# Nanobody variants against an OmdA domain-containing protein

The target is an OmdA domain-containing protein from Actinomycetes.

Target sequence: MDPIDGEPVLDLPSREQFDDWLEAQPAQSRAVWIRTAKKSSALESVTEDEMVDVGLCHGWISAVRRRCDDDTYLQRYTRRRPRSRWSRINIAKVEDLTARGLMRPGGRAEVDSAKADGRWDNPWT

Starting nanobody, numbered sequentially along the chain: QLQLVESGGGLVQAGGSMRLSCAASRNIANYSKGWHRQAPGKQRELVAKINDRGTDYADSVKGRFTISRDNTKNTVYLQMNSLKVEDTAVYYCAAGDFRVFGVYWGQGTQVTVSS

Structure prediction before any mutation:
Amino acid sequence: MDPIDGEPVLDLPSREQFDDWLEAQPAQSRAVWIRTAKKSSALESVTEDEMVDVGLCHGWISAVRRRCDDDTYLQRYTRRRPRSRWSRINIAKVEDLTARGLMRPGGRAEVDSAKADGRWDNPWT
Amino acid sequence: QLQLVESGGGLVQAGGSMRLSCAASRNIANYSKGWHRQAPGKQRELVAKINDRGTDYADSVKGRFTISRDNTKNTVYLQMNSLKVEDTAVYYCAAGDFRVFGVYWGQGTQVTVSS
């Protein structure tokens, strides 16, 4: 699929391919769209829950979602911005991912930054 | 080239039961497997899906239909109980590969539920 406003659009079958893609990204890479299979579709892709987990592992978060077609939607993922706020849900997910040994250096850096400036202890809803 | 062949369709009276089978030409353990149906004049819809994450059912069939699989026989099944006239449709077996963005379809089997 063609890029959207210069941002790549990916067809990712599994969480491993999203993990590999994020690991390979240079610092200037800021955003990506993932064409994701709806639950009702016969298509199989990386799932929403898998994308959230992998994104947190690398310091990327979900952004806007757009309709694509009858079988898919487009989910945007972006790097966290400096001093972005943390939700209680994402903090809990990171604690679980950390306990499972899945956090990557990019995600750990975002967590460390949030701990250092108090955002980790002052989440929003 | 994965081939999927459905069997077990036919005519059944409302309230009755029917079991559909889908035989795959090769190992499909790594595939998401499911049943879809298309009634006349309607869009194809998911009926039931089974993969490594579990099972999922359309609300209209929940509690009446059961999907199962036998990976040693490369076969997926749909047990349909308490059949209603609105279950009348062509039923398609589908397999989605977890490792590529793609799906394979069977040719379909007609299920007709008479009142």

All structures and binding outcomes described here come from computation, not from experiment.

## Design 1: Asp52Ser and Phe98Pro

Replacing Asp52 in the nanobody's CDR2 with serine and Phe98 in CDR3 with proline is predicted to stabilize the complex. Asp52 has no consistent partner, whereas Ser52 grazes target Glu44. Phe98 rests against the same glutamate, while Pro98 only brushes target Pro13. Removing a negative charge near Glu44 may relieve repulsion, and proline may stiffen CDR3, but this comparison cannot separate the effects. Both replacements are kept, and this design becomes the reference, the best so far and the basis for further changes.

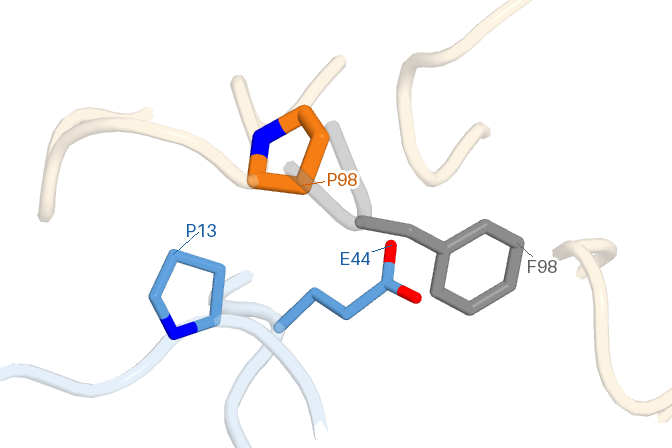
Phe98Pro, with the old side chain in gray, the new one in orange, and target Pro13 and Glu44 in blue. Each close-up shows one of several predicted models, with close polar atoms joined by dashes; the text goes by what most predictions agree on, which may be fewer bonds.

## Design 2: Ser32Thr and Pro98Phe

Ser32Thr in CDR1, combined with the reversal Pro98Phe, gives a much poorer predicted binder. In the reference, Ser32 lies against target Glu44 and Pro98 just reaches target Pro13. The variant cannot be placed reliably on the target, so its contacts offer no explanation, although both replacements add bulk near Glu44. Neither is kept.

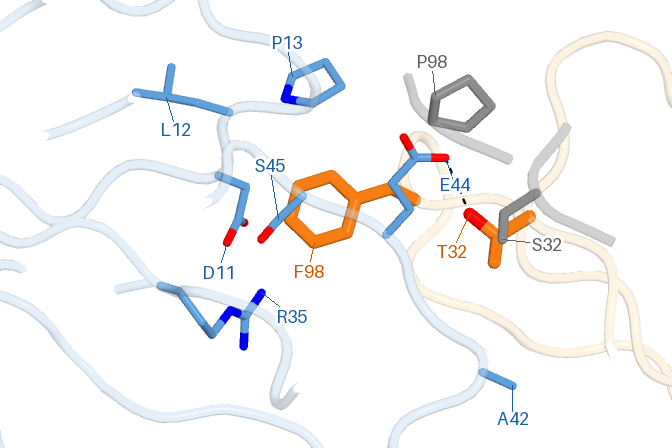
Pro98Phe and Ser32Thr, with target residues including Pro13, Ala42 and Glu44.

## Design 3: Ser32Arg and Arg99Tyr

With Ser32Arg and Arg99Tyr, predicted binding is sharply reduced. Arg99 in CDR3 has no persistent target contact, while Ser32 sits against target Glu44. Arginine could complement that glutamate's charge but may be too long for the space serine occupies. This remains an inference, since no dependable binding geometry emerges and Tyr99 could affect its own loop. The reference is unchanged.

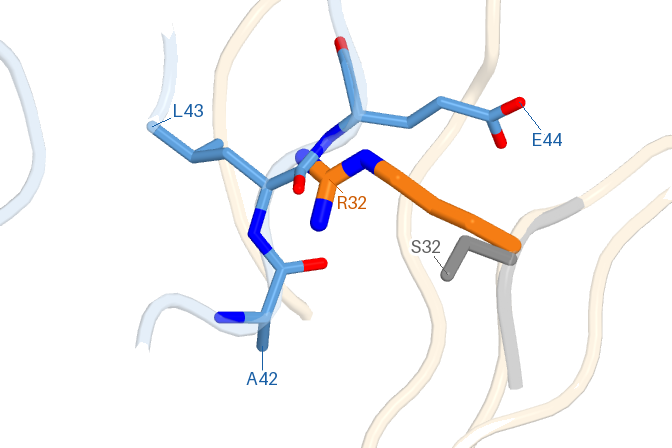
Ser32Arg superimposed on the reference pose, beside target Ala42, Leu43 and Glu44.

## Design 4: Arg53Lys and Phe101His

The pair Arg53Lys and Phe101His is predicted to be severely damaging. Arg53 in CDR2 forms salt bridges with target Glu44 and Glu50, hydrogen-bonds to the backbone of target Ser45 and leans on target Thr47. Phe101 in CDR3 covers target Asp11, Arg35, Leu43 and Ser45. Lysine keeps the charge without arginine's branched array of donors, and histidine is smaller and more polar than phenylalanine. Either could loosen the interface, but the variant's placement is uncertain. Both are discarded.

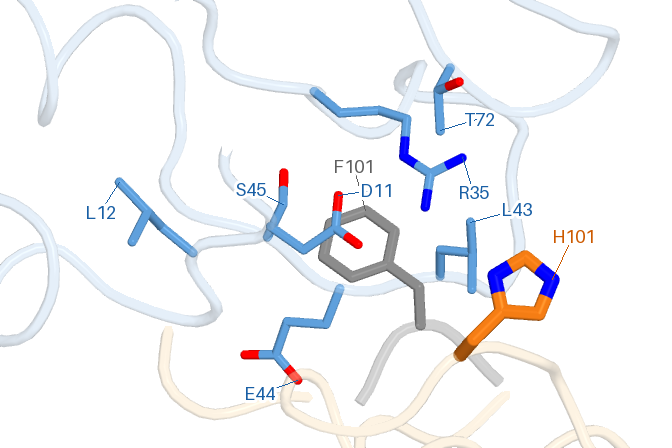
Phe101His overlaid on the reference pose, among target residues including Asp11, Arg35, Leu43 and Ser45.

## Design 5: Ser32Thr

Carrying Ser32Thr alone, the nanobody is predicted to bind more weakly. Thr32 hydrogen-bonds to target Glu44 where serine simply rests against it, so the contacts do not explain the loss. The extra methyl group may fit poorly. The penalty is smaller than in design 2, which suggests that restoring Phe98 adds to the damage there. Ser32 stays in the reference.

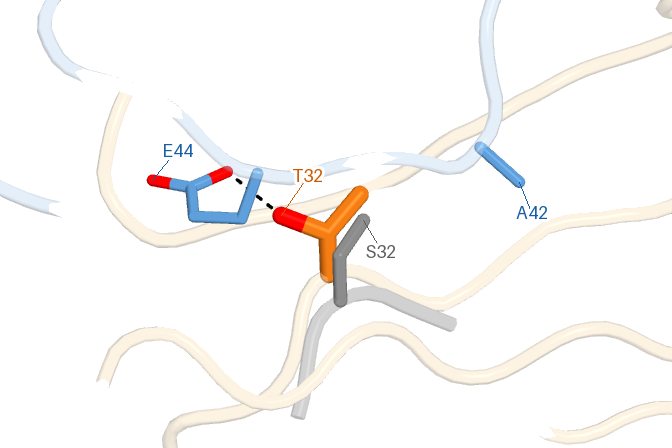
Ser32Thr beside target Ala42 and Glu44.

## Design 6: Ser32His and Arg53Tyr

Together, Ser32His and Arg53Tyr are predicted to destabilize the complex greatly. Both original residues contact target Glu44, and Arg53 also pairs with target Glu50. Neutral tyrosine cannot form these salt bridges, and a histidine ring may crowd position 32. No trustworthy arrangement of the complex is available to check either idea, and the pair is dropped.

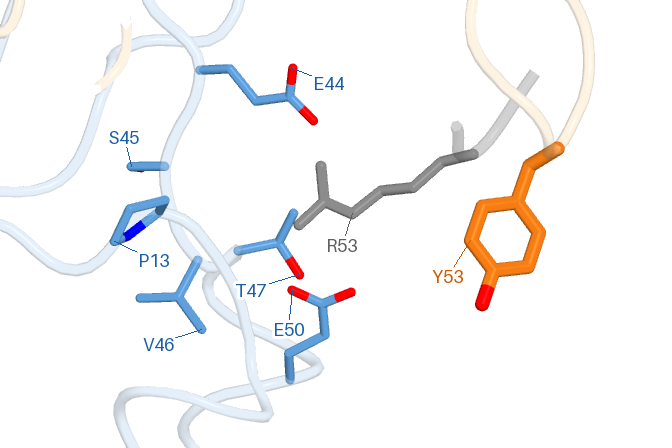
Arg53Tyr placed on the reference pose, with target residues including Glu44, Ser45, Thr47 and Glu50.

## Design 7: Arg53Lys and Asp56Glu

Predicted binding is reduced by Arg53Lys with Asp56Glu. In the reference, these CDR2 residues form salt bridges, Arg53 with target Glu44 and Glu50 and Asp56 with target Lys39. Both charges are preserved, so side-chain length and shape appear to matter at one or both sites. The new contacts cannot be assigned with confidence, and the reference stands.

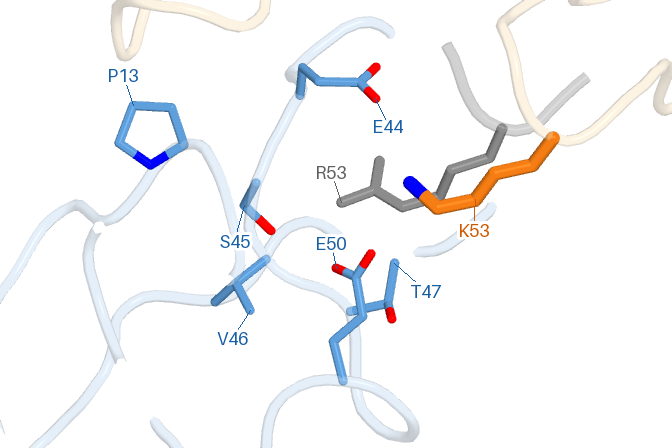
Arg53Lys near target Pro13, Glu44, Ser45, Val46, Thr47 and Glu50.

## Design 8: Arg53Gly

The single replacement Arg53Gly yields a poorer predicted binder. Gly53 makes no lasting contact, giving up the salt bridges to target Glu44 and Glu50, the hydrogen bond to target Ser45 and the packing against target Thr47. This design isolates the value of Arg53, whose long cationic side chain seems well matched to this acidic patch. Arginine is retained.

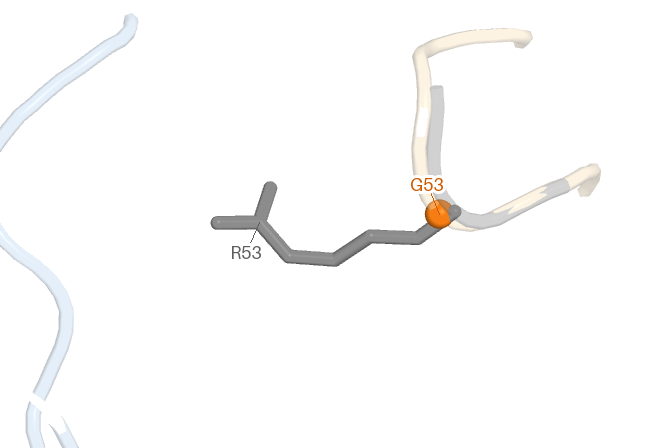
Arg53Gly, with the reference nanobody superimposed on the new pose and no target residue near enough to show.

## Design 9: Asp56Glu and Phe101Lys

Combining Asp56Glu with Phe101Lys is predicted to be damaging. The first lengthens the side chain that pairs with target Lys39. The second puts a flexible cation where an aromatic ring meets target Asp11, Arg35, Leu43 and Ser45. Lysine might suit the aspartate, but it would also approach the arginine and offer the leucine less nonpolar surface. With the binding geometry unresolved, this reading is tentative. Neither replacement is adopted.

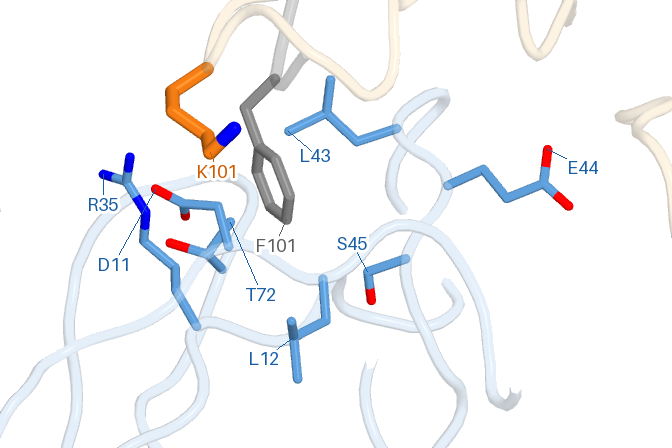
Phe101Lys among target residues including Asp11, Arg35, Leu43 and Ser45.

## Design 10: Arg53Val and Asp56Tyr

The design bearing Arg53Val and Asp56Tyr is predicted to bind more weakly. Val53 keeps only a glancing contact with target Thr47, and Tyr56 only skims target Lys39. The salt bridges from both positions disappear, and the added nonpolar surface apparently does not compensate. Design 1 remains the reference.

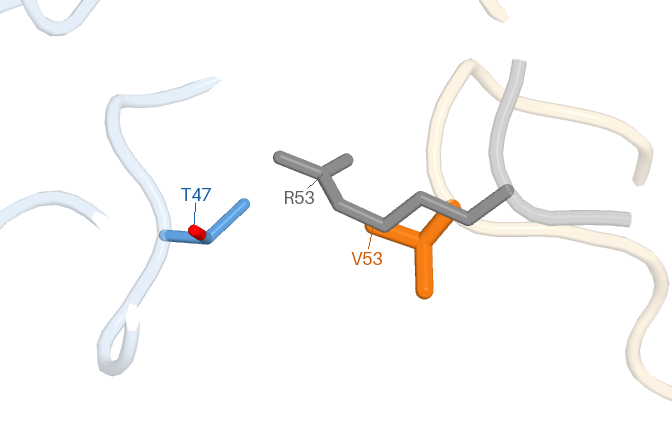
Arg53Val next to target Thr47, with the reference nanobody overlaid on the new pose.

## Design 11: Asn51Ser

With Asn51Ser in CDR2, predicted binding is improved. Asn51 lies against target Glu44, and Ser51 keeps that contact while adding a hydrogen bond, perhaps because its short side chain positions a hydroxyl well for the glutamate.

Neighboring nanobody residues also adjust. Ser32 gains a hydrogen bond to the backbone of target Glu44, while Lys49 settles against target Ala42 and exchanges a backbone hydrogen bond with target Lys39 for one with target Leu43. This design becomes the reference.

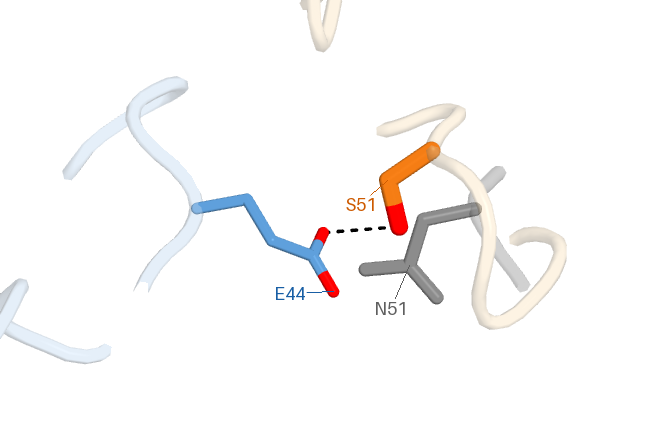
Asn51Ser beside target Glu44.

## Design 12: Ser32Pro and Ser51Glu

Introducing Ser32Pro and Ser51Glu is predicted to destabilize the complex severely. In the reference, Ser32 hydrogen-bonds to the backbone of target Ala42 and Glu44, and Ser51 also bonds to Glu44. Proline cannot donate a hydrogen bond, and Glu51 would bring a negative charge up to the target's glutamate. Both are plausible causes, though the variant has no reliably modelled position. Neither is carried forward.

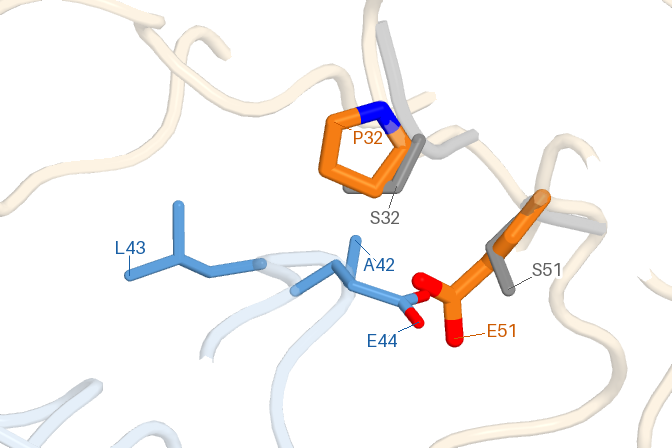
Ser32Pro and Ser51Glu superimposed on the reference pose, with target Ala42, Leu43 and Glu44.

## Design 13: Ser52Met and Arg53Lys

Ser52Met with Arg53Lys produces a far poorer predicted binder. Position 52 has no stable contact either in the reference or as methionine. Lys53 only brushes target Glu44 and Thr47, without arginine's salt bridges or its hydrogen bond to target Ser45.

The nanobody also shifts. Its Ser32 trades backbone hydrogen bonds with target Ala42 and Glu44 for a bond to the Glu44 side chain, and framework His36 loses its bond to the backbone of target Ser40. The lost Arg53 network is a likely cause, although Met52 may contribute. The reference is retained.

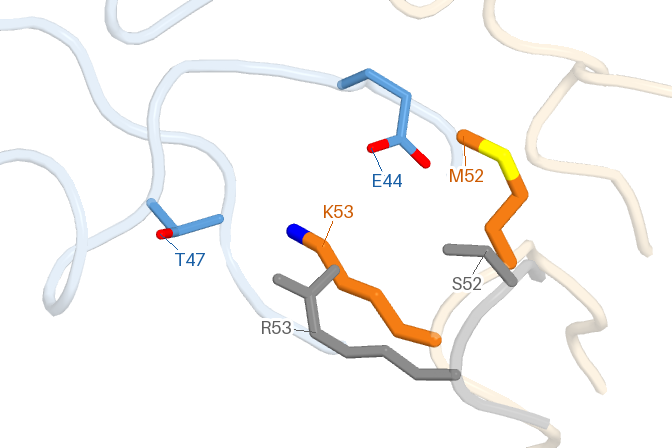
Arg53Lys and Ser52Met near target Glu44 and Thr47, with the reference nanobody placed on the new pose.

## Design 14: Asp97Ile and Phe101Met

Predicted binding is greatly reduced by the CDR3 replacements Asp97Ile and Phe101Met. Asp97 makes only marginal contact with target Leu43, whereas Phe101 spans target Asp11, Leu12, Arg35, Leu43 and Ser45. Methionine is hydrophobic but lacks the broad, rigid face that this patch may need, and isoleucine could alter the loop. The variant's contacts are too uncertain to distinguish these effects, and both replacements are rejected.

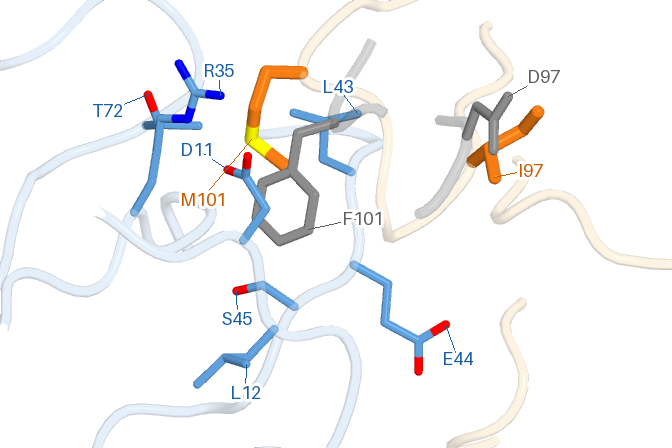
Phe101Met and Asp97Ile, with target residues including Asp11, Leu12, Arg35, Leu43 and Ser45.

## Design 15: Ser32Gly and Ser51Asn

With Ser32Gly and the reversal Ser51Asn, the nanobody is predicted to bind more tightly. Both positions lose hydrogen bonds: Gly32 merely grazes target Ala42, and Asn51 only rests against target Glu44. However, nanobody Ser52 now hydrogen-bonds to Glu44 through both its backbone and its side chain. Nanobody Lys49 returns from the backbone of target Leu43 to that of target Lys39, and neither it nor framework His36 still lies against target Ala42.

This design differs from design 1 only by Ser32Gly and surpasses it, so glycine is favored when position 51 is asparagine. Removing the side chain may let CDR2 settle around the target's glutamate. Whether Asn51 is preferable to serine alongside Gly32 is untested. Both replacements enter the reference.

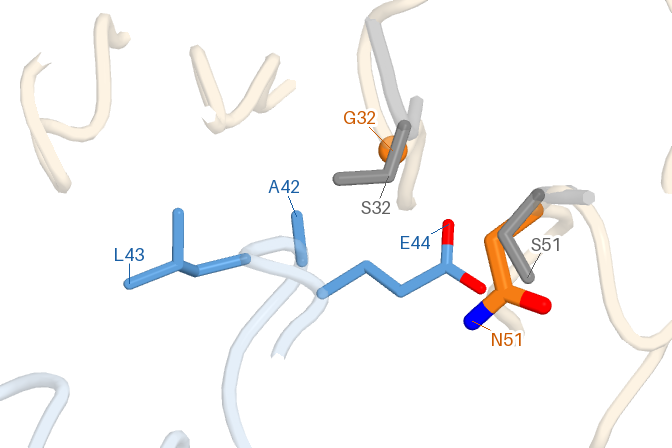
Ser32Gly and Ser51Asn beside target Ala42, Leu43 and Glu44.

## Design 16: Val100Glu and Val103His

In CDR3, Val100Glu plus Val103His is predicted to be highly damaging. Position 100 stays in faint contact with target Arg35, while His103 keeps valine's contact with target Asp71 and adds target Leu43.

The nanobody shifts, however, and its Phe101 loses target Leu12 and Leu43 while its His36 loses the hydrogen bond to target Ser40. New contacts from nanobody Lys33, Leu46 and Lys49 to target Ala42 apparently do not compensate. Histidine may displace Phe101 from Leu43, but its effect is not separated from that of Glu100. Both valines stay.

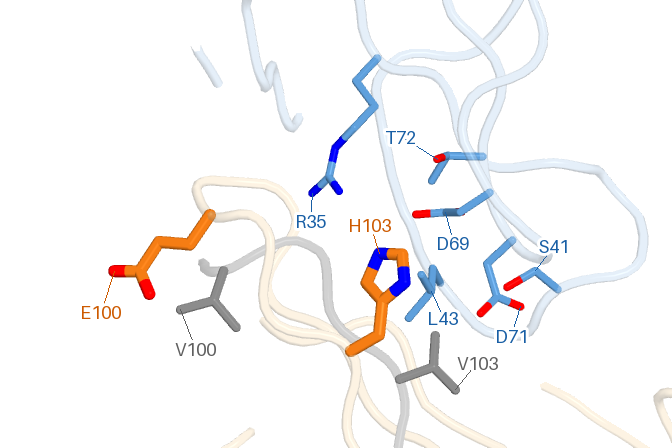
Val103His and Val100Glu, with target residues including Arg35, Leu43 and Asp71.

## Design 17: Ser52Asn and Arg53His

A much poorer predicted binder results from Ser52Asn and Arg53His. Asn52 keeps the hydrogen bond from its backbone to target Glu44 but loses the one made by the serine hydroxyl. His53 makes only light contact with target Glu44, Thr47 and Glu50. Shorter than arginine and mostly neutral, it forms neither salt bridge. Both replacements thus remove interactions with Glu44 and may share responsibility. The reference is unchanged.

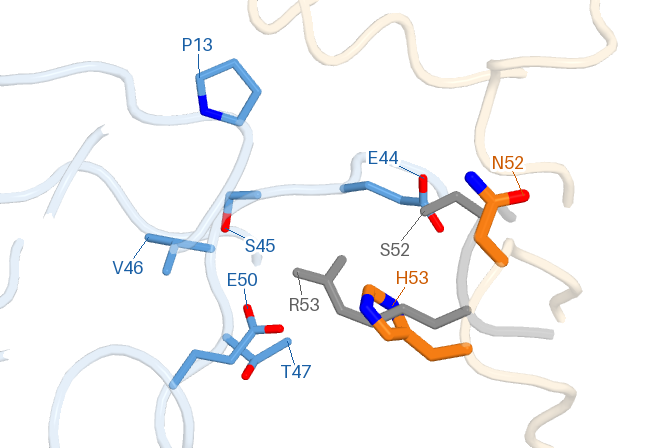
Arg53His and Ser52Asn, with target residues including Glu44, Ser45, Thr47 and Glu50.

## Design 18: Gly32Leu and Lys49Arg

The variant with Gly32Leu and Lys49Arg is predicted to bind far more weakly. Gly32 sits at the edge of target Ala42, and Lys49 in CDR2 hydrogen-bonds to the backbone of target Lys39 and Ser41. Leucine may obstruct this target loop, in keeping with the other enlargements at position 32, and arginine may fit it less well than lysine. The complex is too poorly defined to confirm either, and both are discarded.

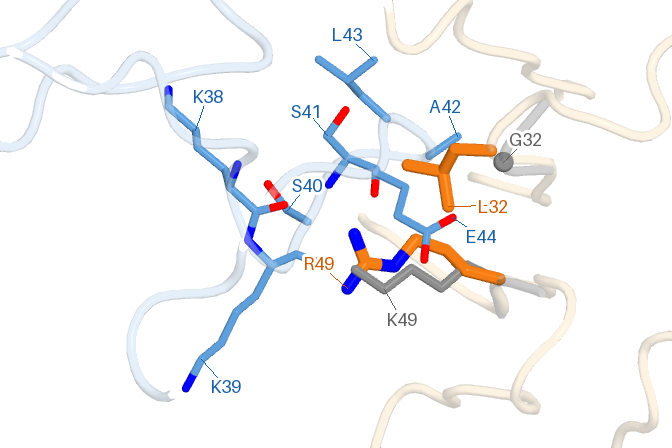
Lys49Arg and Gly32Leu overlaid on the reference pose, along target residues Lys38 to Glu44.

## Design 19: Lys33Met and Asn51Arg

Lys33Met in CDR1 and Asn51Arg in CDR2 are together predicted to destabilize the complex. Met33, like lysine, only just reaches target Ala42. Arg51 lies against target Glu44 as asparagine does, without forming a salt bridge, and the backbone of nanobody Arg53 gains a hydrogen bond to that glutamate. These contacts do not account for the decline. Neither replacement is kept.

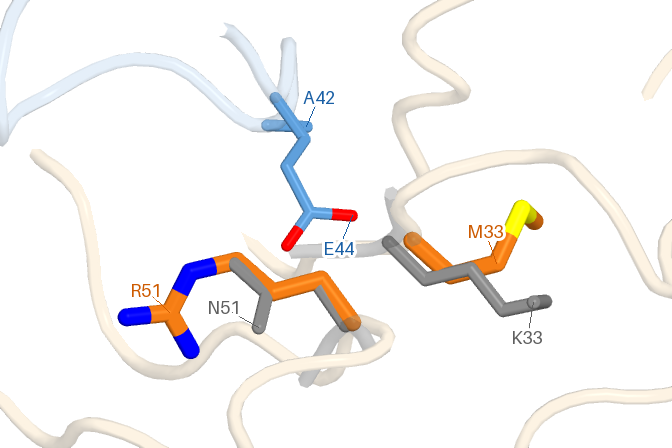
Asn51Arg and Lys33Met beside target Ala42 and Glu44.

## Final design: Ser32Gly, Asp52Ser and Phe98Pro

Design 15 is the best overall and a far better predicted binder than the starting nanobody, with a confidently modelled interface. It carries Ser32Gly, Asp52Ser and Phe98Pro, with position 51 back at its original asparagine.

Final sequence: QLQLVESGGGLVQAGGSMRLSCAASRNIANYGKGWHRQAPGKQRELVAKINSRGTDYADSVKGRFTISRDNTKNTVYLQMNSLKVEDTAVYYCAAGDPRVFGVYWGQGTQVTVSS

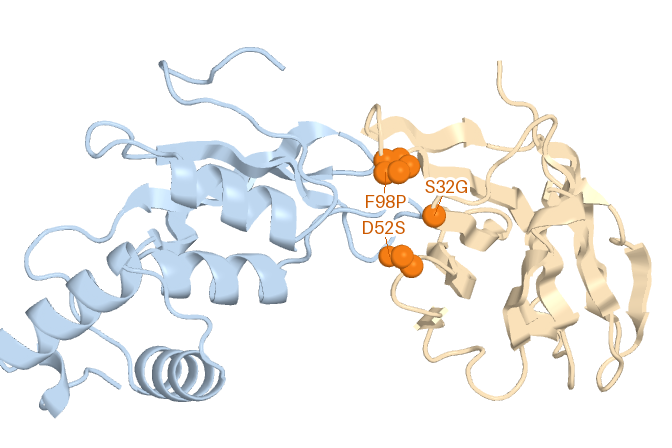
The whole final complex, with the target in pale blue, the nanobody in pale orange and the side chains that differ from the start as orange spheres.

## What the predictions favor

The modelled interface centers on the target loop from Lys39 to Thr47, especially Glu44. The predictions favor surrounding that glutamate with hydrogen-bond donors and a well-placed positive charge. Nanobody Arg53 bridges it and the target's helical Glu50, and every design that replaces this arginine fares worse, even with lysine. Serine suits position 52, and a small polar residue, asparagine or serine, suits position 51. Nearby, the predictions favor glycine at position 32 and, less directly, proline over phenylalanine at 98.

In CDR3, Phe101 supplies a broad aromatic face to target Asp11, Leu12, Arg35, Leu43 and Ser45, while the compact Val103 meets target Asp71. Nanobody Lys49 and His36 hydrogen-bond to the target backbone from Lys39 to Ser41, and framework Leu46 rests against target Ser40. Support for these residues is less direct, since positions 49, 101 and 103 change only in paired replacements and the framework is never varied.

The predictions argue against anything larger than serine at position 32 and against losing Arg53. With the caution due to paired replacements, they also disfavor acidic residues at 51 or 52, substitutes for Phe101 or Asp56, and added bulk at 103. Preserving a charge or adding a hydrogen bond does not by itself improve predicted binding, which appears to depend on how well each side chain fits against the target loop.